The target was a phage envelope protein with this sequence: MFTIEQIKEAHAKVQSGADFPNYIQDLIILGVKGYDTFVHDGHVEYFGVNNYNVTSDEKYDEIKVESFPNKERFIEFLVMHQDGQTDYLTFCNHAAQCGIAKWRVDIIEMTCTYFDKDDNEILIEKIPG

The starting binder was an antibody Fv, with residues numbered sequentially along each chain: VH: QVQLQHSGGGLEQPGGSLRISCAASGFNVGYSWMSWVRQAPGKGLQWVSTIYSGGGLTHYADSVRGRFTVSRDTSKNMVYLQMNSLRVEDTALYYCVKTQLDKEFWGQGTLVTVSS VL: DIQMTQSPATLSVSPGETVTLSCRASQSVKKFLAWYRHKAGQAPMILVSGASDRASGAPARFSGSGYGTEFTLTITSLQSEDFAVYYCLQDYSDLWTFGQGTKVEVK

Backbone model:
Amino acid sequence: MFTIEQIKEAHAKVQSGADFPNYIQDLIILGVKGYDTFVHDGHVEYFGVNNYNVTSDEKYDEIKVESFPNKERFIEFLVMHQDGQTDYLTFCNHAAQCGIAKWRVDIIEMTCTYFDKDDNEILIEKIPG
Amino acid sequence: QVQLQHSGGGLEQPGGSLRISCAASGFNVGYSWMSWVRQAPGKGLQWVSTIYSGGGLTHYADSVRGRFTVSRDTSKNMVYLQMNSLRVEDTALYYCVKTQLDKEFWGQGTLVTVSS
Amino acid sequence: DIQMTQSPATLSVSPGETVTLSCRASQSVKKFLAWYRHKAGQAPMILVSGASDRASGAPARFSGSGYGTEFTLTITSLQSEDFAVYYCLQDYSDLWTFGQGTKVEVK
Repeated sequence: MFTIEQIKEAHAKVQSGADFPNYIQDLIILGVKGYDTFVHDGHVEYFGVNNYNVTSDEKYDEIKVESFPNKERFIEFLVMHQDGQTDYLTFCNHAAQCGIAKWRVDIIEMTCTYFDKDDNEILIEKIPG
Repeated sequence: QVQLQHSGGGLEQPGGSLRISCAASGFNVGYSWMSWVRQAPGKGLQWVSTIYSGGGLTHYADSVRGRFTVSRDTSKNMVYLQMNSLRVEDTALYYCVKTQLDKEFWGQGTLVTVSS
Repeated sequence: DIQMTQSPATLSVSPGETVTLSCRASQSVKKFLAWYRHKAGQAPMILVSGASDRASGAPARFSGSGYGTEFTLTITSLQSEDFAVYYCLQDYSDLWTFGQGTKVEVK
């Protein structure tokens, strides 16, 4: 049964988006099955087996998520972030500007899915295992 | 601009070894998924290997697993493919590829020929 | 490994025609499917990723569709540069696989 403190320890090793695959392996070891990151305040809901979940605190002051998604613009910002050109908060502001309300990492499927405010899938990526 | 420059191709005998290289400019190879793809004469494209961003995770096609090693040197912005225990069927034009969500960049390729 | 089977093997058509190429996976790859055009003497060019997302720089005449095991690439109003070999690629699994290719040639 994992805790927020254990997750914080794993996350402390992450320097950039390029460290994401290693972070996922650490979460697997902890028994995490997936998580949702909410763009408006940065809080994260982590899930495990048997409906176990824990929720992190907010990470930043609320930012406005735009109501209409812009997939093409989001892809441009996501590529910038994956190339190490933006820090985490900058990426979150870019996502909000493009109407992305949350993203879900599914560790069973090894995918990352980005959603708008209406829970429509905007983009899905494969996470390498 | 993104550029991928190949080197190290050539002729080798079966059972021999060869290292091919890809020099990158316009981006940092440590933040990118970098792949090797090959095309044997008269054949289609075949994925060979990928080295992922960050921690150095690698995957290999079954046909090269255990014989080939993909690596990178981020200080020189280079990607390498070390090919050991070469076989005639490894004869191909080898491409270095930078994978991006919305596009890819391919080098011109380097020819590796394996024959006795 | 996930096998990718393309059809037809060869397609003879005239410029300006609309064509549809098929790619079938031996098991579901969801939408993790890409299409490439490969002209002789040039490096391959990605046209579509994620089954239906036209790649940056790919001409608007290319469109992809499909999910799971069945995928198509449609080329409207074929241009001279479109007479080439086309490949599908699955990148769903850790072991990426190309289809064997479809050659599109002038009639």

The site on the target combined a helical face, including Ile75, Leu78, Val79 and Asp83, with a strand from Leu123 to Lys126 and the tail ending in Pro128 and Gly129. At the start, heavy-chain CDR-H3 lay against the helix, CDR-H1 and CDR-H2 met the tail, and the light chain covered the strand. All structures and binding effects here are model predictions, and experiments might show something different.

Trial 1 put alanine in place of heavy-chain Gly30 and tyrosine in place of light-chain Phe32, and was predicted to bind far worse. Gly30 had made no lasting contact, while Phe32 had rested on the target's Thr111, Ile124, Glu125 and Lys126. The variant could not be placed reliably. An added hydroxyl may have crowded the ring's seat, or alanine may have strained its loop.

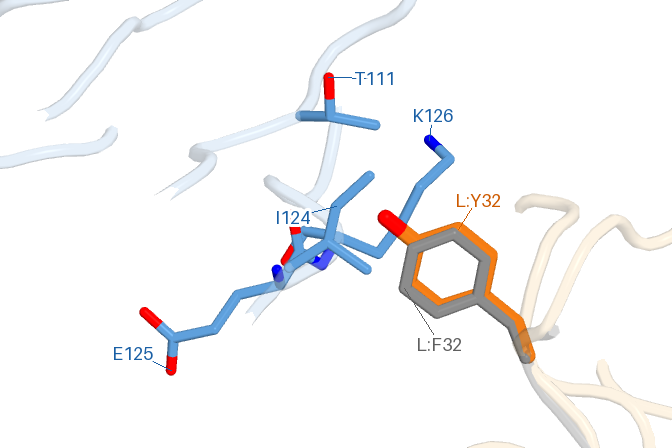
Tyrosine in place of light-chain Phe32, overlaid on the earlier pose, with the old side chain gray, the new one orange and target Thr111, Ile124, Glu125 and Lys126 blue. Each close-up shows one of several predicted models, with close polar atoms joined by dashes; the description keeps to bonds found in a majority of the models.

Trial 2 introduced arginine in place of heavy-chain Gln100, leucine in place of heavy-chain Asp102 and glutamate in place of light-chain Lys31. It was predicted to bind better and became the running best. Gln100 had touched the target's Val79, whereas arginine lay along Gln82 and formed a salt bridge with Glu125. Leu102 offered target Ile75 a hydrophobic neighbor instead of a charge. Heavy-chain Lys98 also gained a salt bridge to target Asp83, and heavy-chain His59 a hydrogen bond to the Gly129 backbone. Glu31 still touched target Ile124 but turned a salt bridge with Glu121 into a meeting of like charges, a cost the heavy-chain gains may have outweighed.

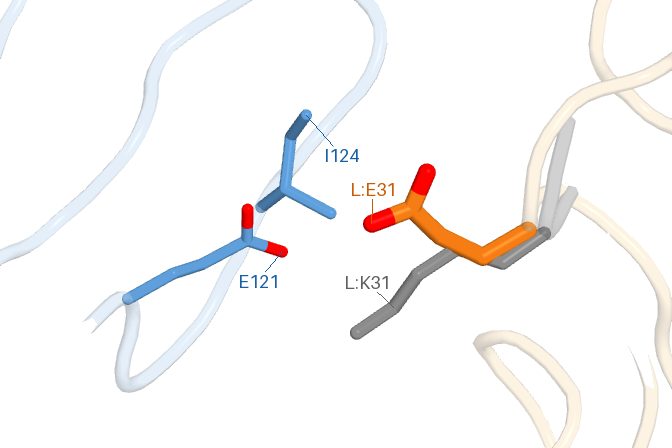
Glutamate in place of light-chain Lys31, with target Glu121 and Ile124.

Trial 3, with tyrosine in place of both heavy-chain Lys98 and light-chain Asp53, was predicted to bind worse. The originals had formed salt bridges with the target's Asp83 and Lys71, respectively. Tyr98 found no stable partner, and Tyr53 hydrogen-bonded to target Glu72 instead. Heavy-chain Arg100 picked up Asp83, but that apparently did not repay the lost charge pairs.

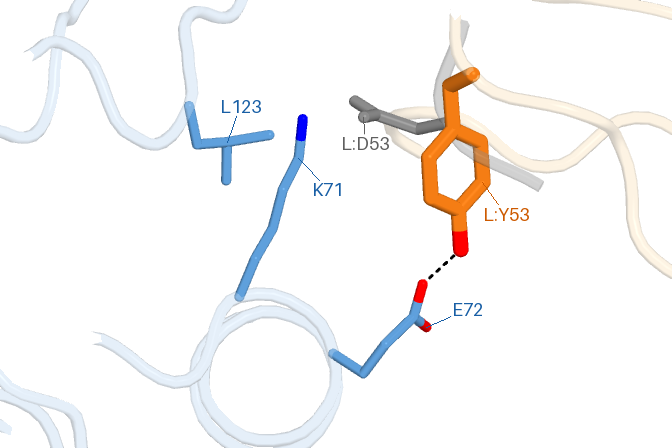
Tyrosine in place of light-chain Asp53, with target Lys71, Glu72 and Leu123.

Asparagine in place of heavy-chain Ser32 and methionine in place of heavy-chain Tyr52 made up trial 4, predicted to be severely damaging. Ser32 had only grazed target Asp83, while Tyr52 had leaned on Pro128. No dependable complex emerged. Flat aromatic rings suit proline, so losing one is a plausible cause, though Asn32 could have contributed.

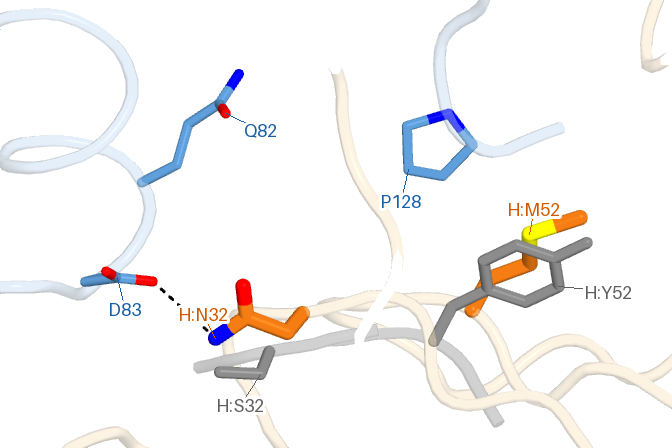
Methionine in place of heavy-chain Tyr52 and asparagine in place of heavy-chain Ser32, with target Gln82, Asp83 and Pro128.

Trial 5 combined aspartate in place of heavy-chain Leu57, phenylalanine in place of heavy-chain His59 and glutamate in place of light-chain Asp91. It was predicted to bind worse. Asp57 gave up leucine's hydrophobic contact with target Pro128, and Phe59 had no polar group to keep the hydrogen bond to Gly129. Glu91, like the aspartate, only brushed target Lys126, so the loss probably arose at the tail.

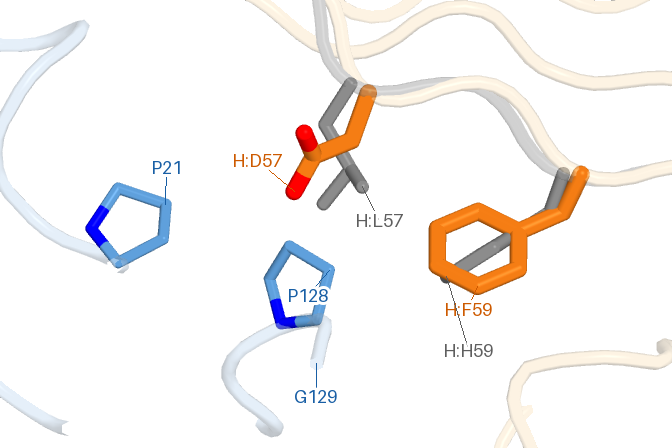
Phenylalanine in place of heavy-chain His59 and aspartate in place of heavy-chain Leu57, with target Pro21, Pro128 and Gly129.

In trial 6, tryptophan in place of heavy-chain Leu101 and asparagine in place of light-chain Phe32 were together predicted to be very damaging. Leu101 had nestled among the target's Leu78, Val79, Leu123 and Glu125, where tryptophan may be too bulky. Asparagine offered little of the nonpolar surface that Phe32 had laid on the strand. With no trustworthy pose, either explanation remained possible.

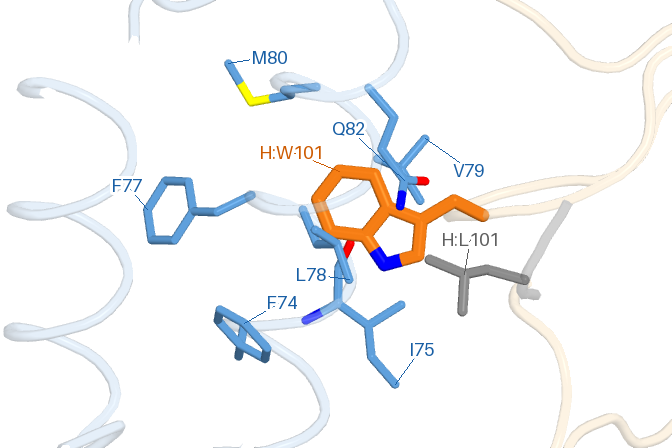
Tryptophan in place of heavy-chain Leu101, overlaid on the earlier pose, with target residues including Ile75, Leu78, Val79 and Gln82.

Trial 7 used glutamine in place of heavy-chain Lys98 and methionine in place of heavy-chain Lys103, and was predicted to bind worse. Methionine made fuller contact with target Val79 than lysine had, but neutral Gln98 dropped the salt bridge to Asp83. Heavy-chain Arg100 moved to that aspartate and abandoned Glu125, and light-chain Lys30 lost its salt bridge to target Glu109. As in trial 3, Arg100 seemed an inadequate stand-in for Lys98.

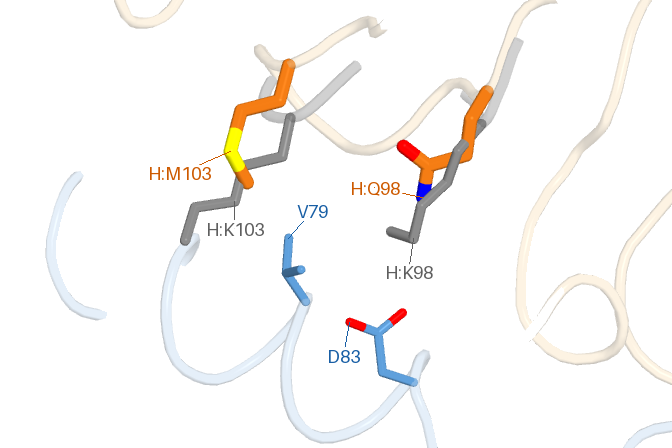
Methionine in place of heavy-chain Lys103 and glutamine in place of heavy-chain Lys98, with target Val79 and Asp83.

Trial 8 brought serine in place of heavy-chain Tyr31, histidine in place of heavy-chain Arg100 and leucine in place of light-chain Phe32. The variant was predicted to bind much worse. Ser31 kept target Asp83 but lost Gly84, His100 lost Gln82 and the Glu125 salt bridge, and Leu32 merely skimmed Ile124 and Lys126. Each replacement was smaller and reached less of the target, so the blame could not be assigned to one.

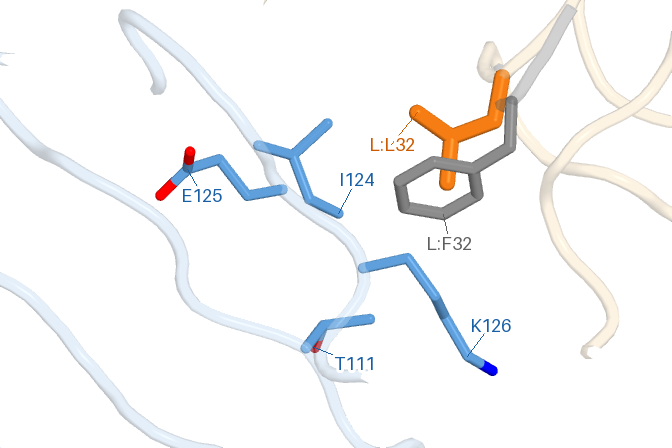
Leucine in place of light-chain Phe32, with target Thr111, Ile124, Glu125 and Lys126.

Trial 9 paired tyrosine in place of heavy-chain Lys103 with histidine in place of light-chain Trp96. The pair was predicted to be advantageous and was carried into the running best. Where lysine had hardly reached target Val79, tyrosine covered both Ile75 and Val79, a good match of aromatic ring to hydrophobic helix face. Neither residue at light-chain position 96 held a contact, which makes Tyr103 the likelier source of the gain, although it was not tested alone.

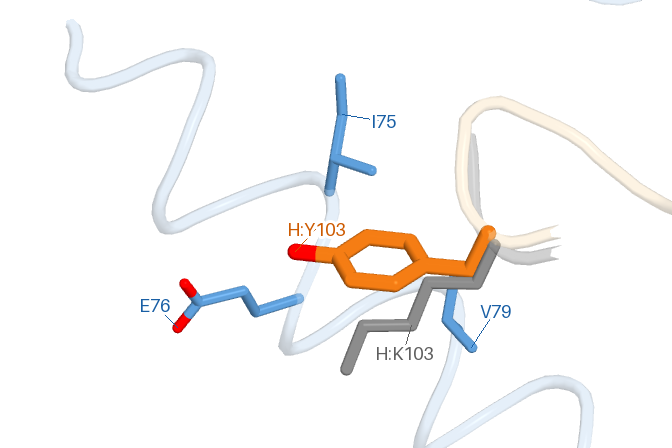
Tyrosine in place of heavy-chain Lys103, with target Ile75, Glu76 and Val79.

Trial 10 made its changes in the heavy chain, with isoleucine in place of Gly54, aspartate in place of His59 and tyrosine in place of Leu102, and was predicted to bind far worse. Ile54 reached the target's Phe20 and Pro128, and Tyr102 added Leu123 to its Ile75 contact. However, Asp59 lost the hydrogen bond to target Gly129, as did light-chain Asp94, and light-chain Tyr92 lay less closely against Lys126. The extra bulk may have displaced the tail, and Asp59 may have repelled its terminal carboxylate.

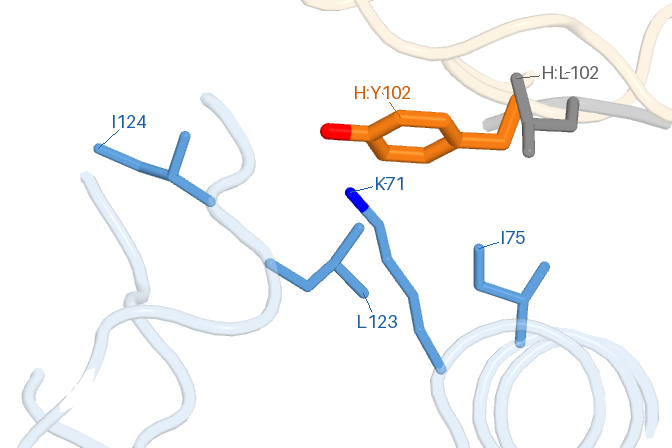
Tyrosine in place of heavy-chain Leu102, with target Lys71, Ile75, Leu123 and Ile124.

Methionine in place of heavy-chain Glu104 and arginine in place of light-chain Tyr92, in trial 11, were predicted to be damaging. Position 104 stayed clear of the target. Tyr92 had lain against target Lys126 and held it through a backbone hydrogen bond, whereas arginine turned to Glu109 for a salt bridge and a hydrogen bond. That new pairing appeared to be worth less than the hold on the strand.

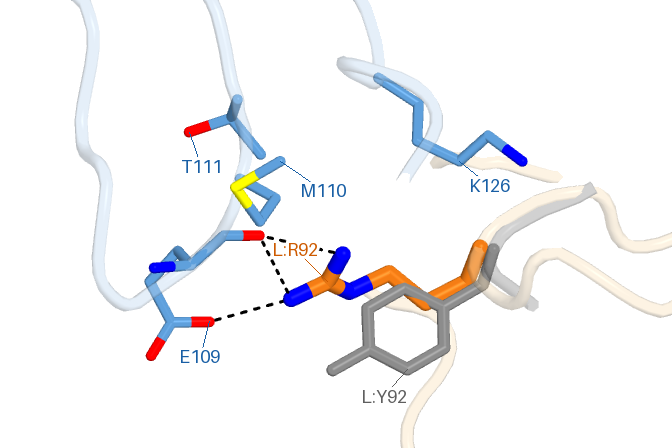
Arginine in place of light-chain Tyr92, with target Glu109, Met110, Thr111 and Lys126.

Trial 12 placed histidine in place of heavy-chain Ser32, isoleucine in place of heavy-chain Trp33 and leucine in place of light-chain Asp94. It was predicted to bind far worse, and no convincing arrangement was found. Trp33 had pressed on target Pro128 and Asp94 had hydrogen-bonded to Gly129, so the tail plausibly lost both supports. Enlarging Ser32, as in trial 4, may also have mattered.

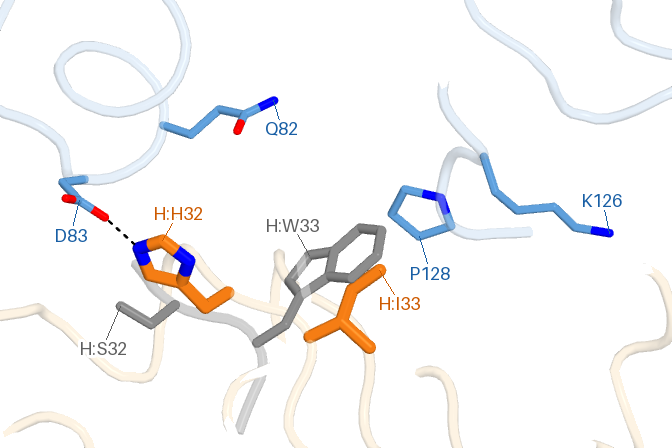
Isoleucine in place of heavy-chain Trp33 and histidine in place of heavy-chain Ser32, with target Gln82, Asp83, Lys126 and Pro128.

With valine in place of heavy-chain Tyr52 and serine in place of light-chain Asp91, trial 13 was predicted to bind worse. Valine still reached target Pro128, and Ser91 remained on the fringe of Lys126, but heavy-chain His59 lost its bond to Gly129. The broad tyrosine ring may have positioned the tail better than valine could.

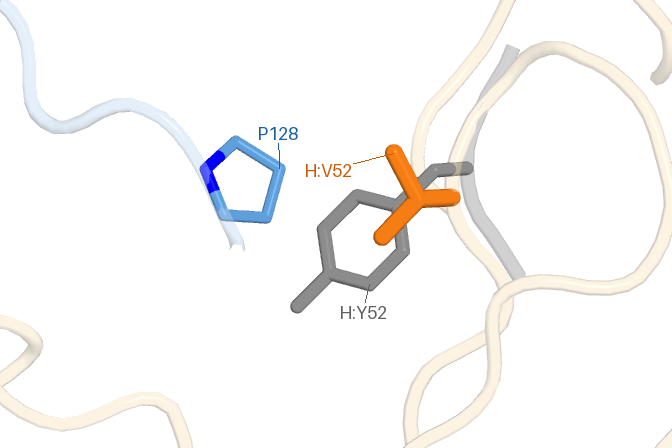
Valine in place of heavy-chain Tyr52, with target Pro128.

Trial 14 carried isoleucine in place of heavy-chain Leu57, valine in place of light-chain Ala51 and serine in place of light-chain Asp53, and was predicted to be damaging. Ile57 kept target Pro128 but no longer reached Gly129, and Ser53 reduced the Lys71 salt bridge to a hydrogen bond. Val51, like alanine, had no steady partner. Light-chain Tyr92 and Asp94 also lost their hydrogen bonds to the target, suggesting a wider loosening.

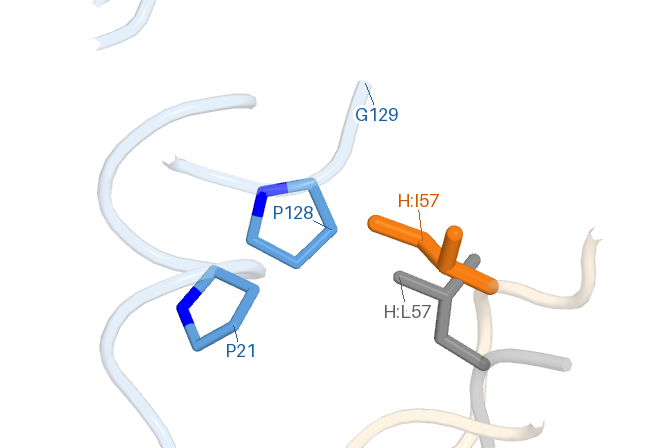
Isoleucine in place of heavy-chain Leu57, with target Pro21, Pro128 and Gly129.

Trial 15 revisited methionine in place of heavy-chain Glu104, now with leucine in place of light-chain Phe32, and was predicted to bind far worse. Leucine retained target Lys126 but lost Thr111, Ile124 and Glu125. Met104 again made no contact and had accompanied a milder decline in trial 11, which points to the missing ring. Hydrophobicity alone seemed insufficient here.

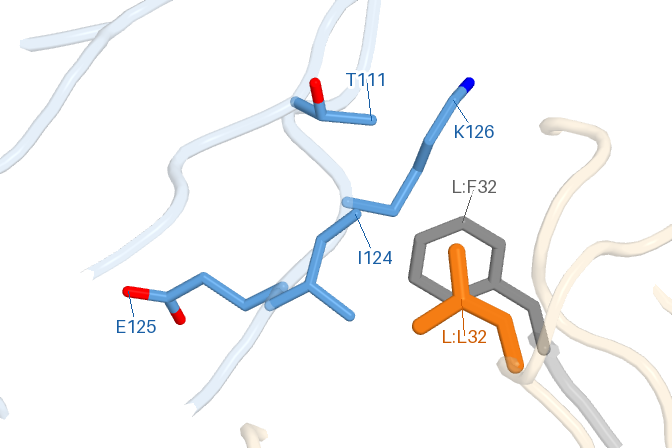
Leucine in place of light-chain Phe32, with target Thr111, Ile124, Glu125 and Lys126.

In trial 16, the heavy chain received aspartate in place of Gly55, arginine in place of Leu57 and isoleucine in place of Leu101, a combination predicted to be strongly damaging. Asp55 moved closer to target Ala18, and Arg57 touched Pro21 and hydrogen-bonded to the backbone of Pro128 and Gly129. Ile101 kept the target's Leu78 and Glu125 but lost Val79 and Leu123. Isoleucine branches nearer the backbone and may have filled that hollow poorly, though replacing the flexible glycine could also have hurt.

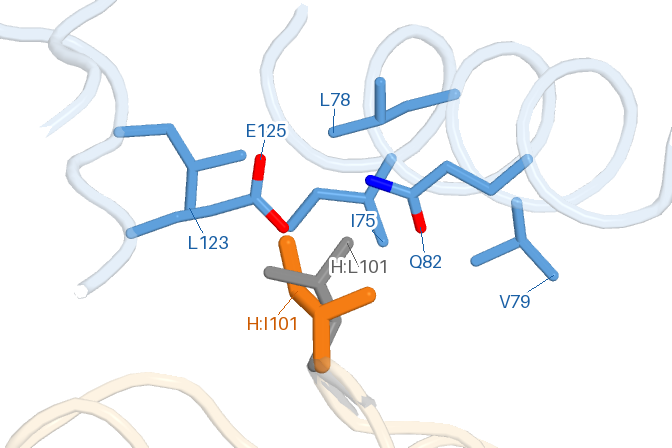
Isoleucine in place of heavy-chain Leu101, with target Ile75, Leu78, Val79, Gln82, Leu123 and Glu125.

Trial 17 put histidine in place of heavy-chain Trp33 and arginine in place of light-chain Lys30, and was predicted to bind worse. Arginine preserved the salt bridge to target Glu109, but the smaller histidine ring lost Pro128. Heavy-chain His59 and light-chain Asp94 let go of target Gly129, and heavy-chain Arg100 of Glu125, suggesting that tryptophan had helped steady the tail.

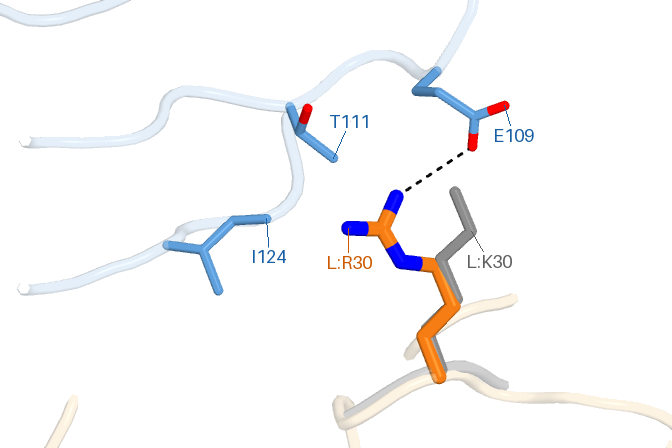
Arginine in place of light-chain Lys30, with target Glu109, Thr111 and Ile124.

The best design overall came from trial 9. It carried heavy-chain Arg100, Leu102 and Tyr103 with light-chain Glu31 and His96, had a confidently modelled interface, and was predicted to bind far better than the start.

Its sequence was: VH: QVQLQHSGGGLEQPGGSLRISCAASGFNVGYSWMSWVRQAPGKGLQWVSTIYSGGGLTHYADSVRGRFTVSRDTSKNMVYLQMNSLRVEDTALYYCVKTRLLYEFWGQGTLVTVSS VL: DIQMTQSPATLSVSPGETVTLSCRASQSVKEFLAWYRHKAGQAPMILVSGASDRASGAPARFSGSGYGTEFTLTITSLQSEDFAVYYCLQDYSDLHTFGQGTKVEVK

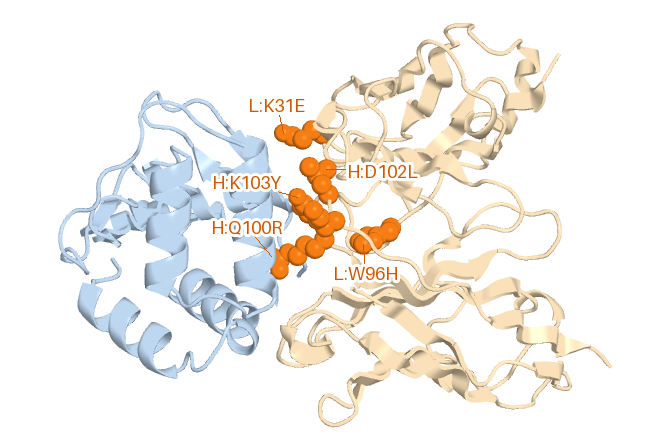
The whole final complex, with the target pale blue, the binder pale orange and side chains that differ from the start shown as orange spheres.

For this target, the predictions favored hydrophobic cover on the helix, with heavy-chain Leu101 between helix and strand, and Leu102 and Tyr103 over the target's Ile75 and Val79. On the strand they favored light-chain Phe32 and Tyr92. Around target Pro128 they favored heavy-chain Trp33, Tyr52 and Leu57, with heavy-chain His59 and light-chain Asp94 hydrogen-bonding to Gly129.

Complementary charges completed the modelled interface: heavy-chain Lys98 and Arg100 faced the target's Asp83 and Glu125, while light-chain Lys30 and Asp53 faced its Glu109 and Lys71. Light-chain Glu31 and His96 were carried along without evidence of their own benefit.

Because changes always came in groups, these preferences remain inferences. The predictions argued against replacing light-chain Phe32, reshaping heavy-chain Leu101, shrinking the rings around target Pro128, or giving up existing salt bridges and hydrogen bonds for extra contact elsewhere.